Tuning a nanobody against a helical site on the surface protein MspJ

The target was the massive surface protein MspJ of Metamycoplasma arthritidis, a mycoplasma that causes arthritis in rodents; the sequence used may be a single domain of it. The structures and the binding effects described here were all computed, and none was measured.

Target sequence: MTLLRNYKMPLTRAKKHWKKVKKKEQKIIEANNALIKKVNELVAKITKDVNDANRLSTQSEDSLINSTKVALEEDIKQAEKLAKQAEDATLLAEVNKVNDAKNKGEEALKKINEIIVQKQAIELAKLELQKSLSELNKATKNANLADDESTLPTAIASLTSVIANSNTTLAKYEDLKENEVIKPHYDALKNYLAKEAKNALEQAKNRQEVKSKPKPKLIKI

The site lay mostly on helices. One stretch, from E114 to L124, offered nonpolar residues (V117, A121, I122, L124) interspersed with polar Q118 and Q120. A second, from A171 to L176, combined A171 and L176 with charged K172, E174 and D175, and N179 lay in a loop beyond it. The binder was a nanobody, numbered here sequentially along its chain.

Starting binder sequence: QVQLVETGGGLVQPGGSLRLSCAASGFTFGYHAMGWARQVPGKGLEWVSYIGILNTAKYQDSVKGRFTISRDNAKSTVYLQMNSLKPEDTAVYYCATIEGVIDGTVIFTSWGQGTQVTVSS

The two are predicted to dock like this:
């Protein structure tokens, strides 16, 4: 009859192996719990920063827009780092949590960048309308002052050209005409075109026509 | 150099959908209104839709409720989602920048090469 081999390790060696396995498991649990905490804290921060971003508009102060943008950019970078750590630790629920938050942060960042572009476009439109009115005012004043053959043709041509440019500018920004920042400037240009510039052009043309007609001869004795 | 490249056209059955894209380059995209026009066979060029600098969308009456224009300034791209397509929507669709709007007339400038949309059973 064959004797069974002794499969039992020495008791002290078996206990030592078991203690090492328990310590390793404990360290993994502690590291995972720390990582879960970091993920939850970042998700809460991203949620707050996304809510802040959703309250922004083209009326918001530039400093607030920029600080919210920077916060979200930092959040997204941290989310990428924590997602990799959670993936390496095989914490799939935490990978999903942080990636979902990152996606919401990226969407909010896209909205902030759109607001920045819109504010720049509004400012540009305001400046173009102001410049157009300034040029129209100058050409209108010159046309009102012109009264002889040396100045009238040039003033009429210049005012005609600036009127055309002003109408082009109004057409360019017609879809913004009710915007709160644009409306005063749009209406100022439109009204000046309809009254002061129109009247100046008509009056300058009339002065030119009168000067070009033969004057009645006076017979003196 | 302004460049506009349309994609997404094709053959589709009536009632189907297509999404057109227009990739833009050579200018500051966010400062311009963008739009779509179409060349219908045997007819002239007609506007379809435009989207303003602040994302206000406008549509020709014949496409209201079926087409949706949108833009993505970060990607310098304008889109036209076309749903419930009809044979009369068959045309070459062009992306364009908009110079202005005068009394309801849309003035297009800078054009792409166009993409064919054919709605047929």
């Amino acid at each position: 009859m064959t004797l069974l081999r002794n499969y039992k390790m020495p008791l002290t060696r078996a206990k030592k192996h078991w203690k090492k396995v328990k310590k390793k498991e404990q360290k993994i649990i502690e590291a995972n719990n720390a990582l879960i905490k970091k993920v939850n804290e970042l998700v809460a921060k991203i949620t707050k920063d996304v809510n802040d971003a959703n309250r922004l508009s083209t009326q918001s102060e530039d400093s607030l827009i920029n600080s919210t943008k920077v916060a979200l950019e930092e959040d997204i970078k941290q989310a990428e780092k924590l997602a990799k750590q959670a993936e390496d630790a095989t914490l799939l629920a935490e990978v999903n949590k942080v990636n979902d938050a990152k996606n919401k942060g990226e969407e909010a960042l896209k909205k902030i960048n759109e607001i920045i572009v819109q504010k720049q476009a509004i400012e540009l439109a305001k400046l173009e309308l102001q410049k157009s009115l300034s040029e129209l005012n100058k050409a209108t004043k010159n046309a009102n002052l012109a009264d002889d053959e040396s100045t009238l043709p040039t003033a009429i041509a210049s005012l005609t050209s600036v009127i055309a440019n002003s109408n082009t500018t109004l057409a360019k920004y017609e879809d913004l005409k009710e915007n709160e920042v644009i409306k005063p400037h749009y209406d100022a240009l439109k009204n000046y075109l309809a009254k002061e510039a129109k009247n100046a052009l008509e009056q300058a043309k009339n002065r030119q026509e009168v000067k070009s007609k033969p004057k009645p001869k006076l017979i003196k004795i | 150099q302004v460049q506009l490249v349309e994609t997404g056209g094709g053959l589709v059955q009536p009632g189907g959908s297509l999404r057109l894209s227009c990739a833009a380059s050579g200018f500051t995209f966010g400062y311009h209104a963008m739009g779509w026009a179409r060349q219908v066979p045997g007819k002239g060029l007609e506007w379809v839709s435009y989207i303003g600098i602040l994302n206000t969308a406008k549509y020709q009456d014949s496409v209201k409720g079926r087409f949706t224009i949108s833009r993505d300034n970060a990607k310098s791209t304008v889109y036209l989602q076309m749903n419930s397509l009809k044979p009369e929507d068959t045309a070459v669709y062009y992306c364009a920048t908009i110079e202005g709007v005068i009394d309801g007339t849309v003035i297009f400038t800078s054009w792409g090469q166009g993409t064919q949309v054919t709605v047929s059973s």

In the starting model, binder Y31 in CDR1 lay against target Q120, A121 and L124 and hydrogen-bonded to Q120. L54 in CDR2 covered Q118, I122 and L176. In CDR3, V101 made a backbone-to-backbone hydrogen bond with A171, which I102 also touched. From the framework, D72 formed a salt bridge with K110, while N73 hydrogen-bonded to E114 and touched V117. This design was the first parent.

The first mutant was Y31W/L54S, which altered the CDR1 tyrosine over Q120, A121 and L124 and the CDR2 leucine over Q118, I122 and L176. Model output for Y31W/L54S: severely impaired binding to the target. The interface could no longer be placed reliably, so no new contacts can be described. Small, polar serine probably could not replace leucine's nonpolar cover, but the two mutations were not separated. The parent stayed.

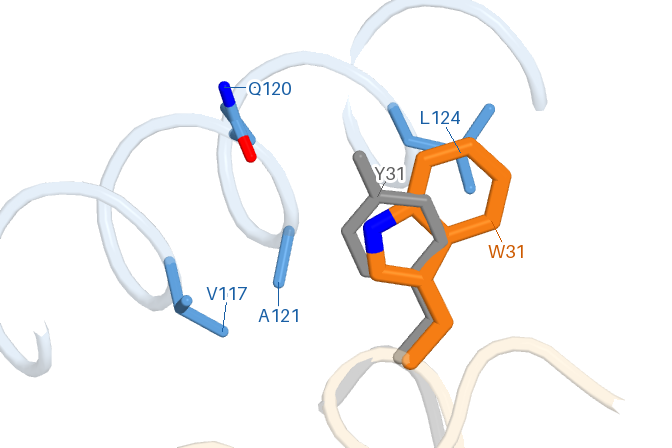
Y31W, laid onto the earlier design's pose, near target residues V117, Q120, A121 and L124, with the old side chain gray, the new one orange and the target's residues blue. The close-ups each come from a single predicted structure, whose polar contacts are dashed; the text counts only contacts that most of the models share.

The same two positions changed in Y31N/L54V, again from the starting design. By the model's reckoning, this mutant was a much weaker binder than the parent, which was kept. Again the interface was not reliably placed. Asparagine is polar and presumably suited nonpolar A121 and L124 poorly, while valine is shorter than leucine; the share of each is unknown.

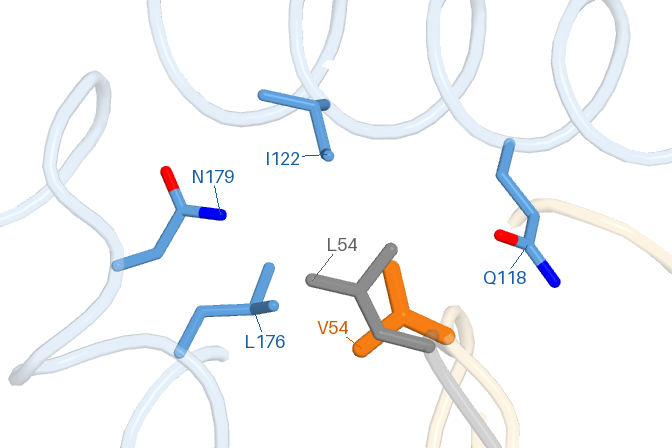
L54V near target residues Q118, I122, L176 and N179.

The V101I mutant altered one CDR3 residue, whose backbone was hydrogen-bonded to that of A171. Its affinity for the target was estimated to be higher than the parent's. The backbone bond remained, and the isoleucine side chain also rested against E174. The likely reason is size: isoleucine is slightly larger than valine and offers more nonpolar surface. V101I was carried forward in the new parent.

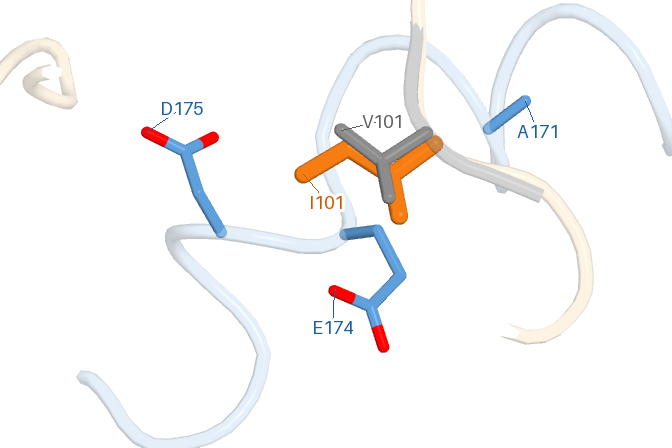
V101I near target residues A171, E174 and D175.

Next came Y31F/G100A. In this parent Y31 lay against Q120, A121 and L124, and G100, in CDR3, only grazed A171 and K172. The predicted outcome of the change for binding was a decline, and the parent stayed. F31 kept all three of the tyrosine's neighbors and A100 settled against A171, but I101 lost its contact with E174. The added methyl group at 100 may have disturbed the adjacent residue, though the pair was tested only together.

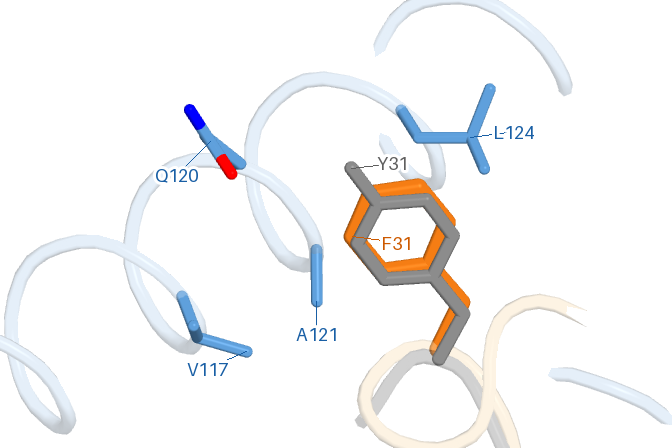
Y31F near target residues V117, Q120, A121 and L124.

The T56S mutant changed a CDR2 threonine that had no steady contact with the target. Model output for T56S: essentially unaltered binding. S56 did form a hydrogen bond to D175, yet this brought no predicted gain, perhaps because a single polar contact adds little where water can compete for it. The parent was retained.

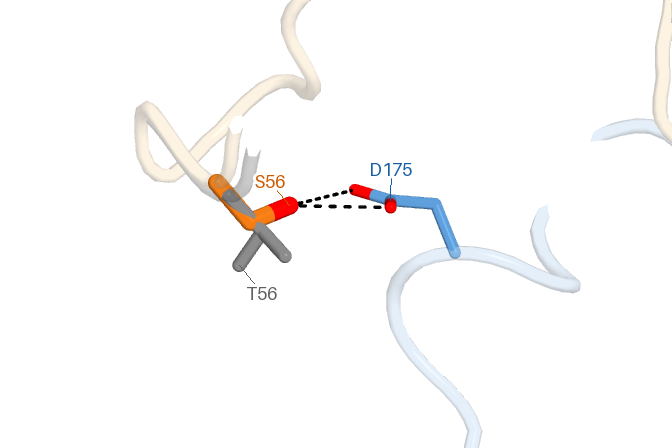
T56S near target residue D175.

Y31L/I98A paired the CDR1 tyrosine with I98, a CDR3 residue that had no steady target contact. By the model's reckoning, the mutant was about as good a binder as the parent, which was kept. L31 still covered A121 and L124 but left Q120, and A98 touched nothing steadily. Elsewhere, Y50 gained a hydrogen bond and packing with D175, and I53 reached A121. Leucine, being nonpolar, probably suited A121 and L124 well enough without an aromatic ring.

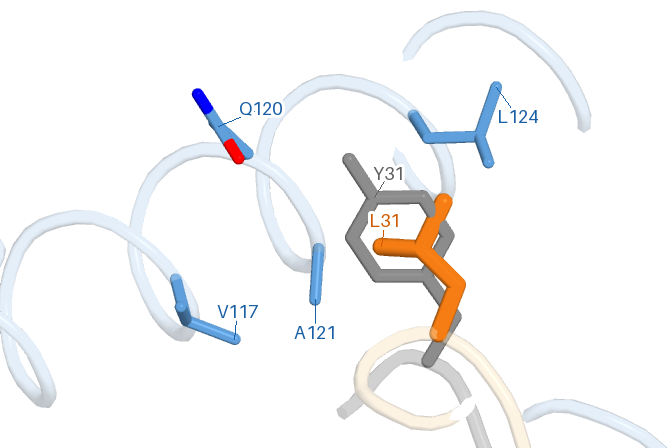
Y31L near target residues V117, Q120, A121 and L124.

N55E/G100L altered a CDR2 asparagine that brushed Q118 and the CDR3 glycine that grazed A171 and K172. The mutant's affinity was estimated to be far lower than the parent's, and the parent remained. No dependable interface was modelled. A bulky leucine may not have fitted where glycine lay so near the target, but the new negative charge at 55 could also have contributed.

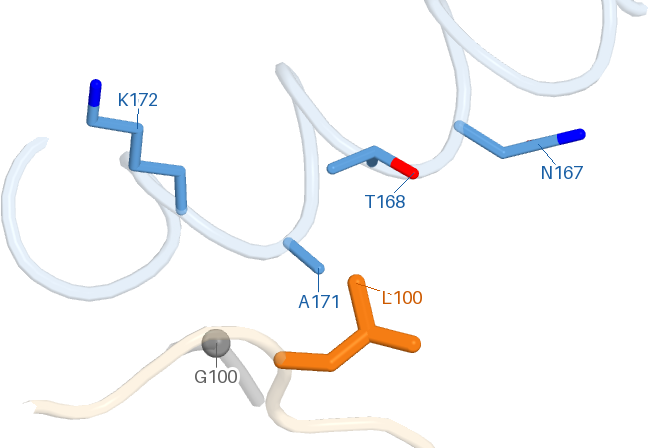
G100L near target residues N167, T168, A171 and K172.

A33W/I101V combined a CDR1 alanine that lightly touched D175 with a return to the original valine at 101, where isoleucine rested on E174. The predicted outcome for binding was a steep decline, so the parent was kept. The interface was not placed with confidence. Here the pair can be partly untangled: I101V alone would simply have restored the starting design, which had a well-defined predicted interface. The collapse therefore points to A33W, probably because tryptophan is much larger than alanine.

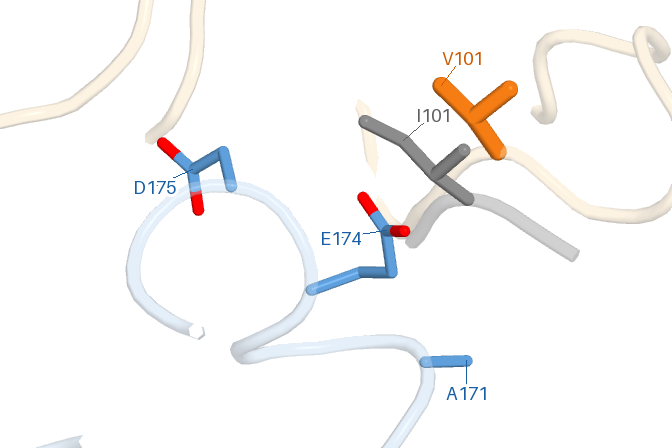
I101V, laid onto the earlier design's pose, near target residues A171, E174 and D175.

The V106P mutant changed a CDR3 valine with no steady contact with the target. Model output for V106P: improved binding to the target. P106 made no steady contact either, so the contacts do not explain the gain. Proline is the more rigid residue and may have steadied the loop, but that is only an inference. V106P joined V101I in the new parent.

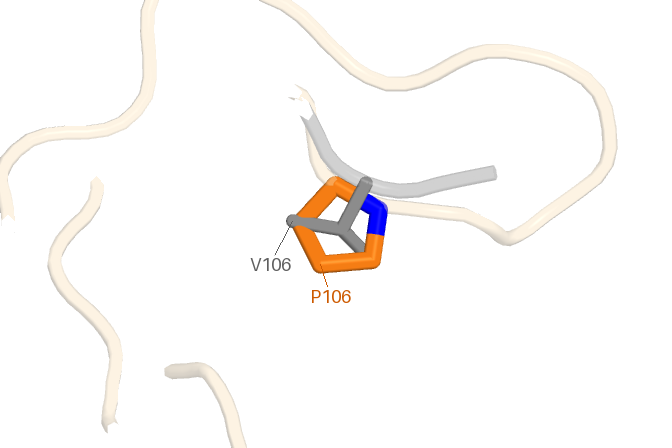
V106P, with no target residue close enough to be drawn.

G30K/G52A replaced two glycines: G30 in CDR1, lightly touching V117 and A121, and G52 in CDR2, lightly touching D175. By the model's reckoning, the mutant was a much weaker binder than the parent, which stayed in place. No interface could be modelled with confidence. Lysine's long, charged side chain probably suited nonpolar V117 and A121 badly, though G52A may have shared in the loss.

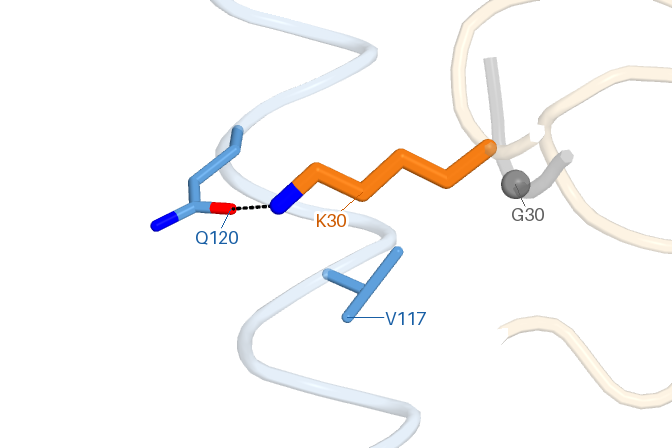
G30K near target residues V117 and Q120.

G30M tested position 30 alone, against the same light contacts with V117 and A121. The mutant's affinity was estimated to be lower than the parent's, and the parent was kept. M30 did settle against V117, but Y31 lost its packing on Q120 and I53 lost a backbone hydrogen bond to D175. The larger side chain probably gained its own contact at its neighbors' expense.

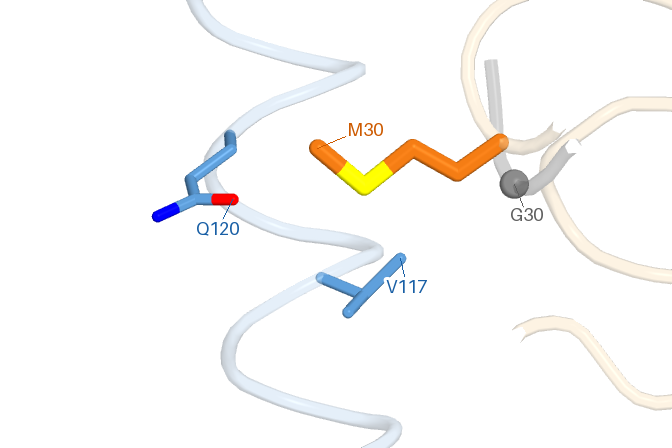
G30M near target residues V117 and Q120.

T56S was tried again, now in the parent carrying V101I and V106P; T56 still had no steady contact. The predicted outcome for binding was no real change, and the parent stayed. This time S56 only brushed D175, without a hydrogen bond. Threonine and serine are both small and carry a hydroxyl group, which fits the similar results.

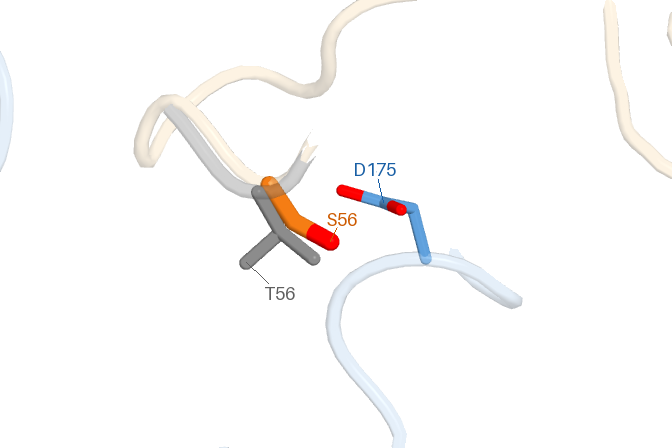
T56S, in the parent carrying V106P, near target residue D175.

L54Y/G100V changed the CDR2 leucine, which now touched N179 as well as Q118, I122 and L176, and the CDR3 glycine beside A171 and K172. Model output for L54Y/G100V: severely impaired binding, leaving the parent in place. No trustworthy interface remained. Both new side chains were bulkier than the old ones, so crowding is plausible at either position, and the test could not tell them apart.

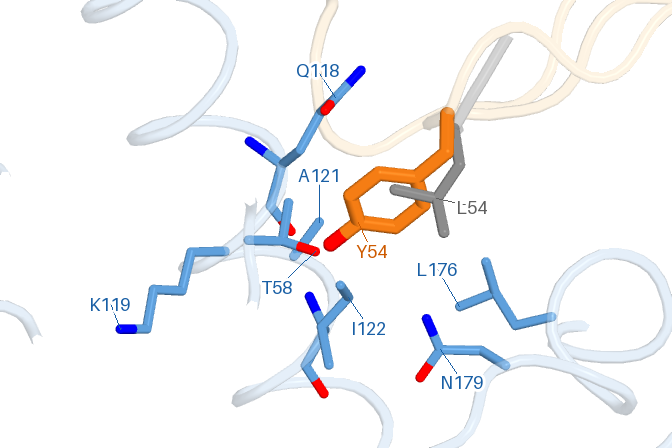
L54Y, laid onto the earlier design's pose, near target residues T58, Q118, K119, A121, I122, L176 and N179.

Y31F/I107T altered the CDR1 tyrosine, here hydrogen-bonded to Q120 and packed against Q120, A121 and L124, and a CDR3 isoleucine with no steady target contact. By the model's reckoning, the mutant was a stronger binder than the parent. F31 kept the packing but gave up the hydrogen bond, and T107 made no steady contact. An aromatic, nonpolar ring suits A121 and L124, but that was already present, so the contacts do not explain the gain or say which mutation supplied it. Both were carried forward.

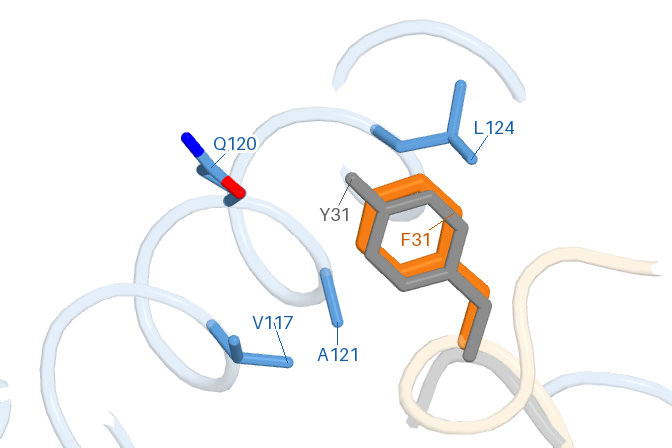
Y31F, in the parent carrying V106P, near target residues V117, Q120, A121 and L124.

I53R/I98V changed a CDR2 isoleucine that lay against L176, with its backbone hydrogen-bonded to D175, and the CDR3 isoleucine that lacked steady contact. The mutant's affinity was estimated to be higher than the parent's. R53 kept the backbone bond and the packing on L176, and added a salt bridge with D175, a side-chain hydrogen bond to the backbone of K172 and packing on Y173. The attraction between positive arginine and negative D175 is the likeliest source of the gain, although I98V, still without steady contact, cannot be excluded. Both mutations entered the new parent.

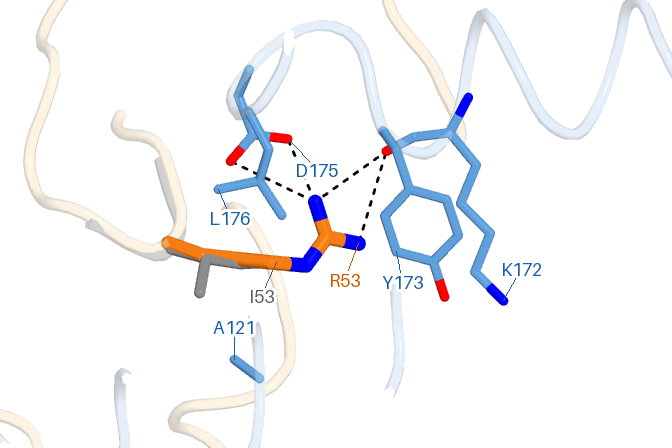
I53R near target residues A121, K172, Y173, D175 and L176.

I101M changed the CDR3 isoleucine that touched E174 and was joined to A171 through its backbone. The predicted outcome for binding was a decline, and the parent was kept. M101 retained both contacts and Y50 gained packing on D175, but R53 lost its packing on L176 and L54 its contact with N179. Methionine is more flexible than isoleucine, which may have loosened the fit, though the contacts at 101 do not themselves show why.

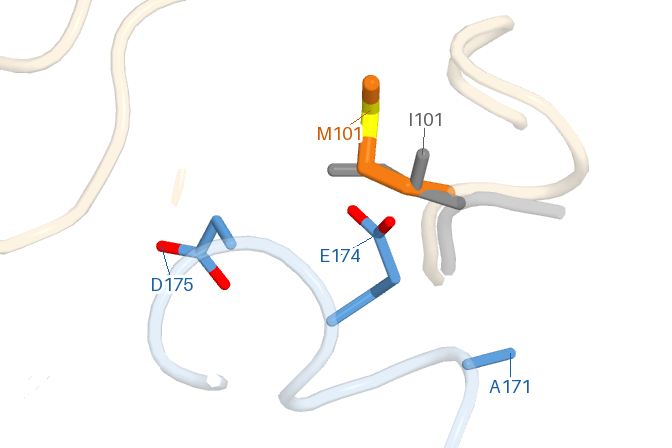
I101M near target residues A171, E174 and D175.

The best design overall was therefore the parent carrying Y31F, I53R, I98V, V101I, V106P and I107T. It was predicted to bind far better than the starting design, through a confidently modelled interface.

Final binder sequence: QVQLVETGGGLVQPGGSLRLSCAASGFTFGFHAMGWARQVPGKGLEWVSYIGRLNTAKYQDSVKGRFTISRDNAKSTVYLQMNSLKPEDTAVYYCATVEGIIDGTPTFTSWGQGTQVTVSS

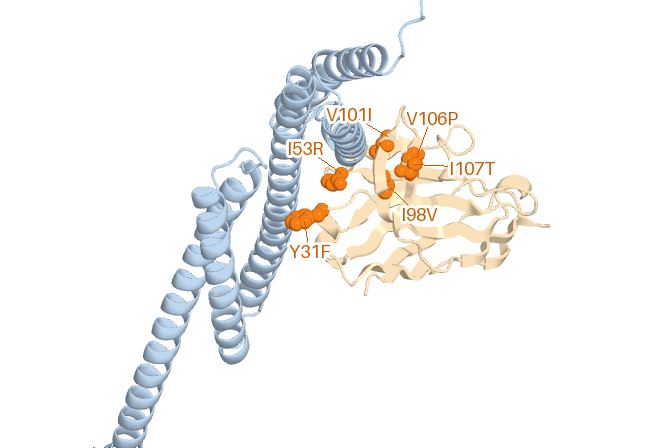
The whole final complex, with the target pale blue, the binder pale orange and the side chains that differ from the start shown as orange spheres.

Taken together, the predictions favor a binder that covers the target's nonpolar helical surface and meets its acidic residues with matching charge. Position 31 needs a side chain that can cover A121 and L124: phenylalanine, tyrosine and leucine all kept that contact, whereas the mutants with tryptophan or asparagine fared badly alongside changes at 54. Position 54 seems to need leucine over Q118, I122 and L176, since serine, valine and tyrosine all accompanied large predicted losses, though never alone. Position 53 appears to favor arginine, which can pair with D175 while still packing on L176.

At 101, isoleucine was predicted to do better than valine or methionine while its backbone held A171. Untested I102 also touched A171, and N73, likewise untested, held E114; both are reasonable to keep. Small residues look important close to the target. Enlarging G30 was predicted to hurt, A33W was strongly implicated in a collapse, and every replacement of G100 came with a loss, although always beside another mutation. G52 and N55 are best left alone until tested singly. Serine at 56 offers no predicted advantage. Finally, V106P shows that a residue without target contact can still matter to the prediction, while the separate effects of I98V and I107T remain unknown.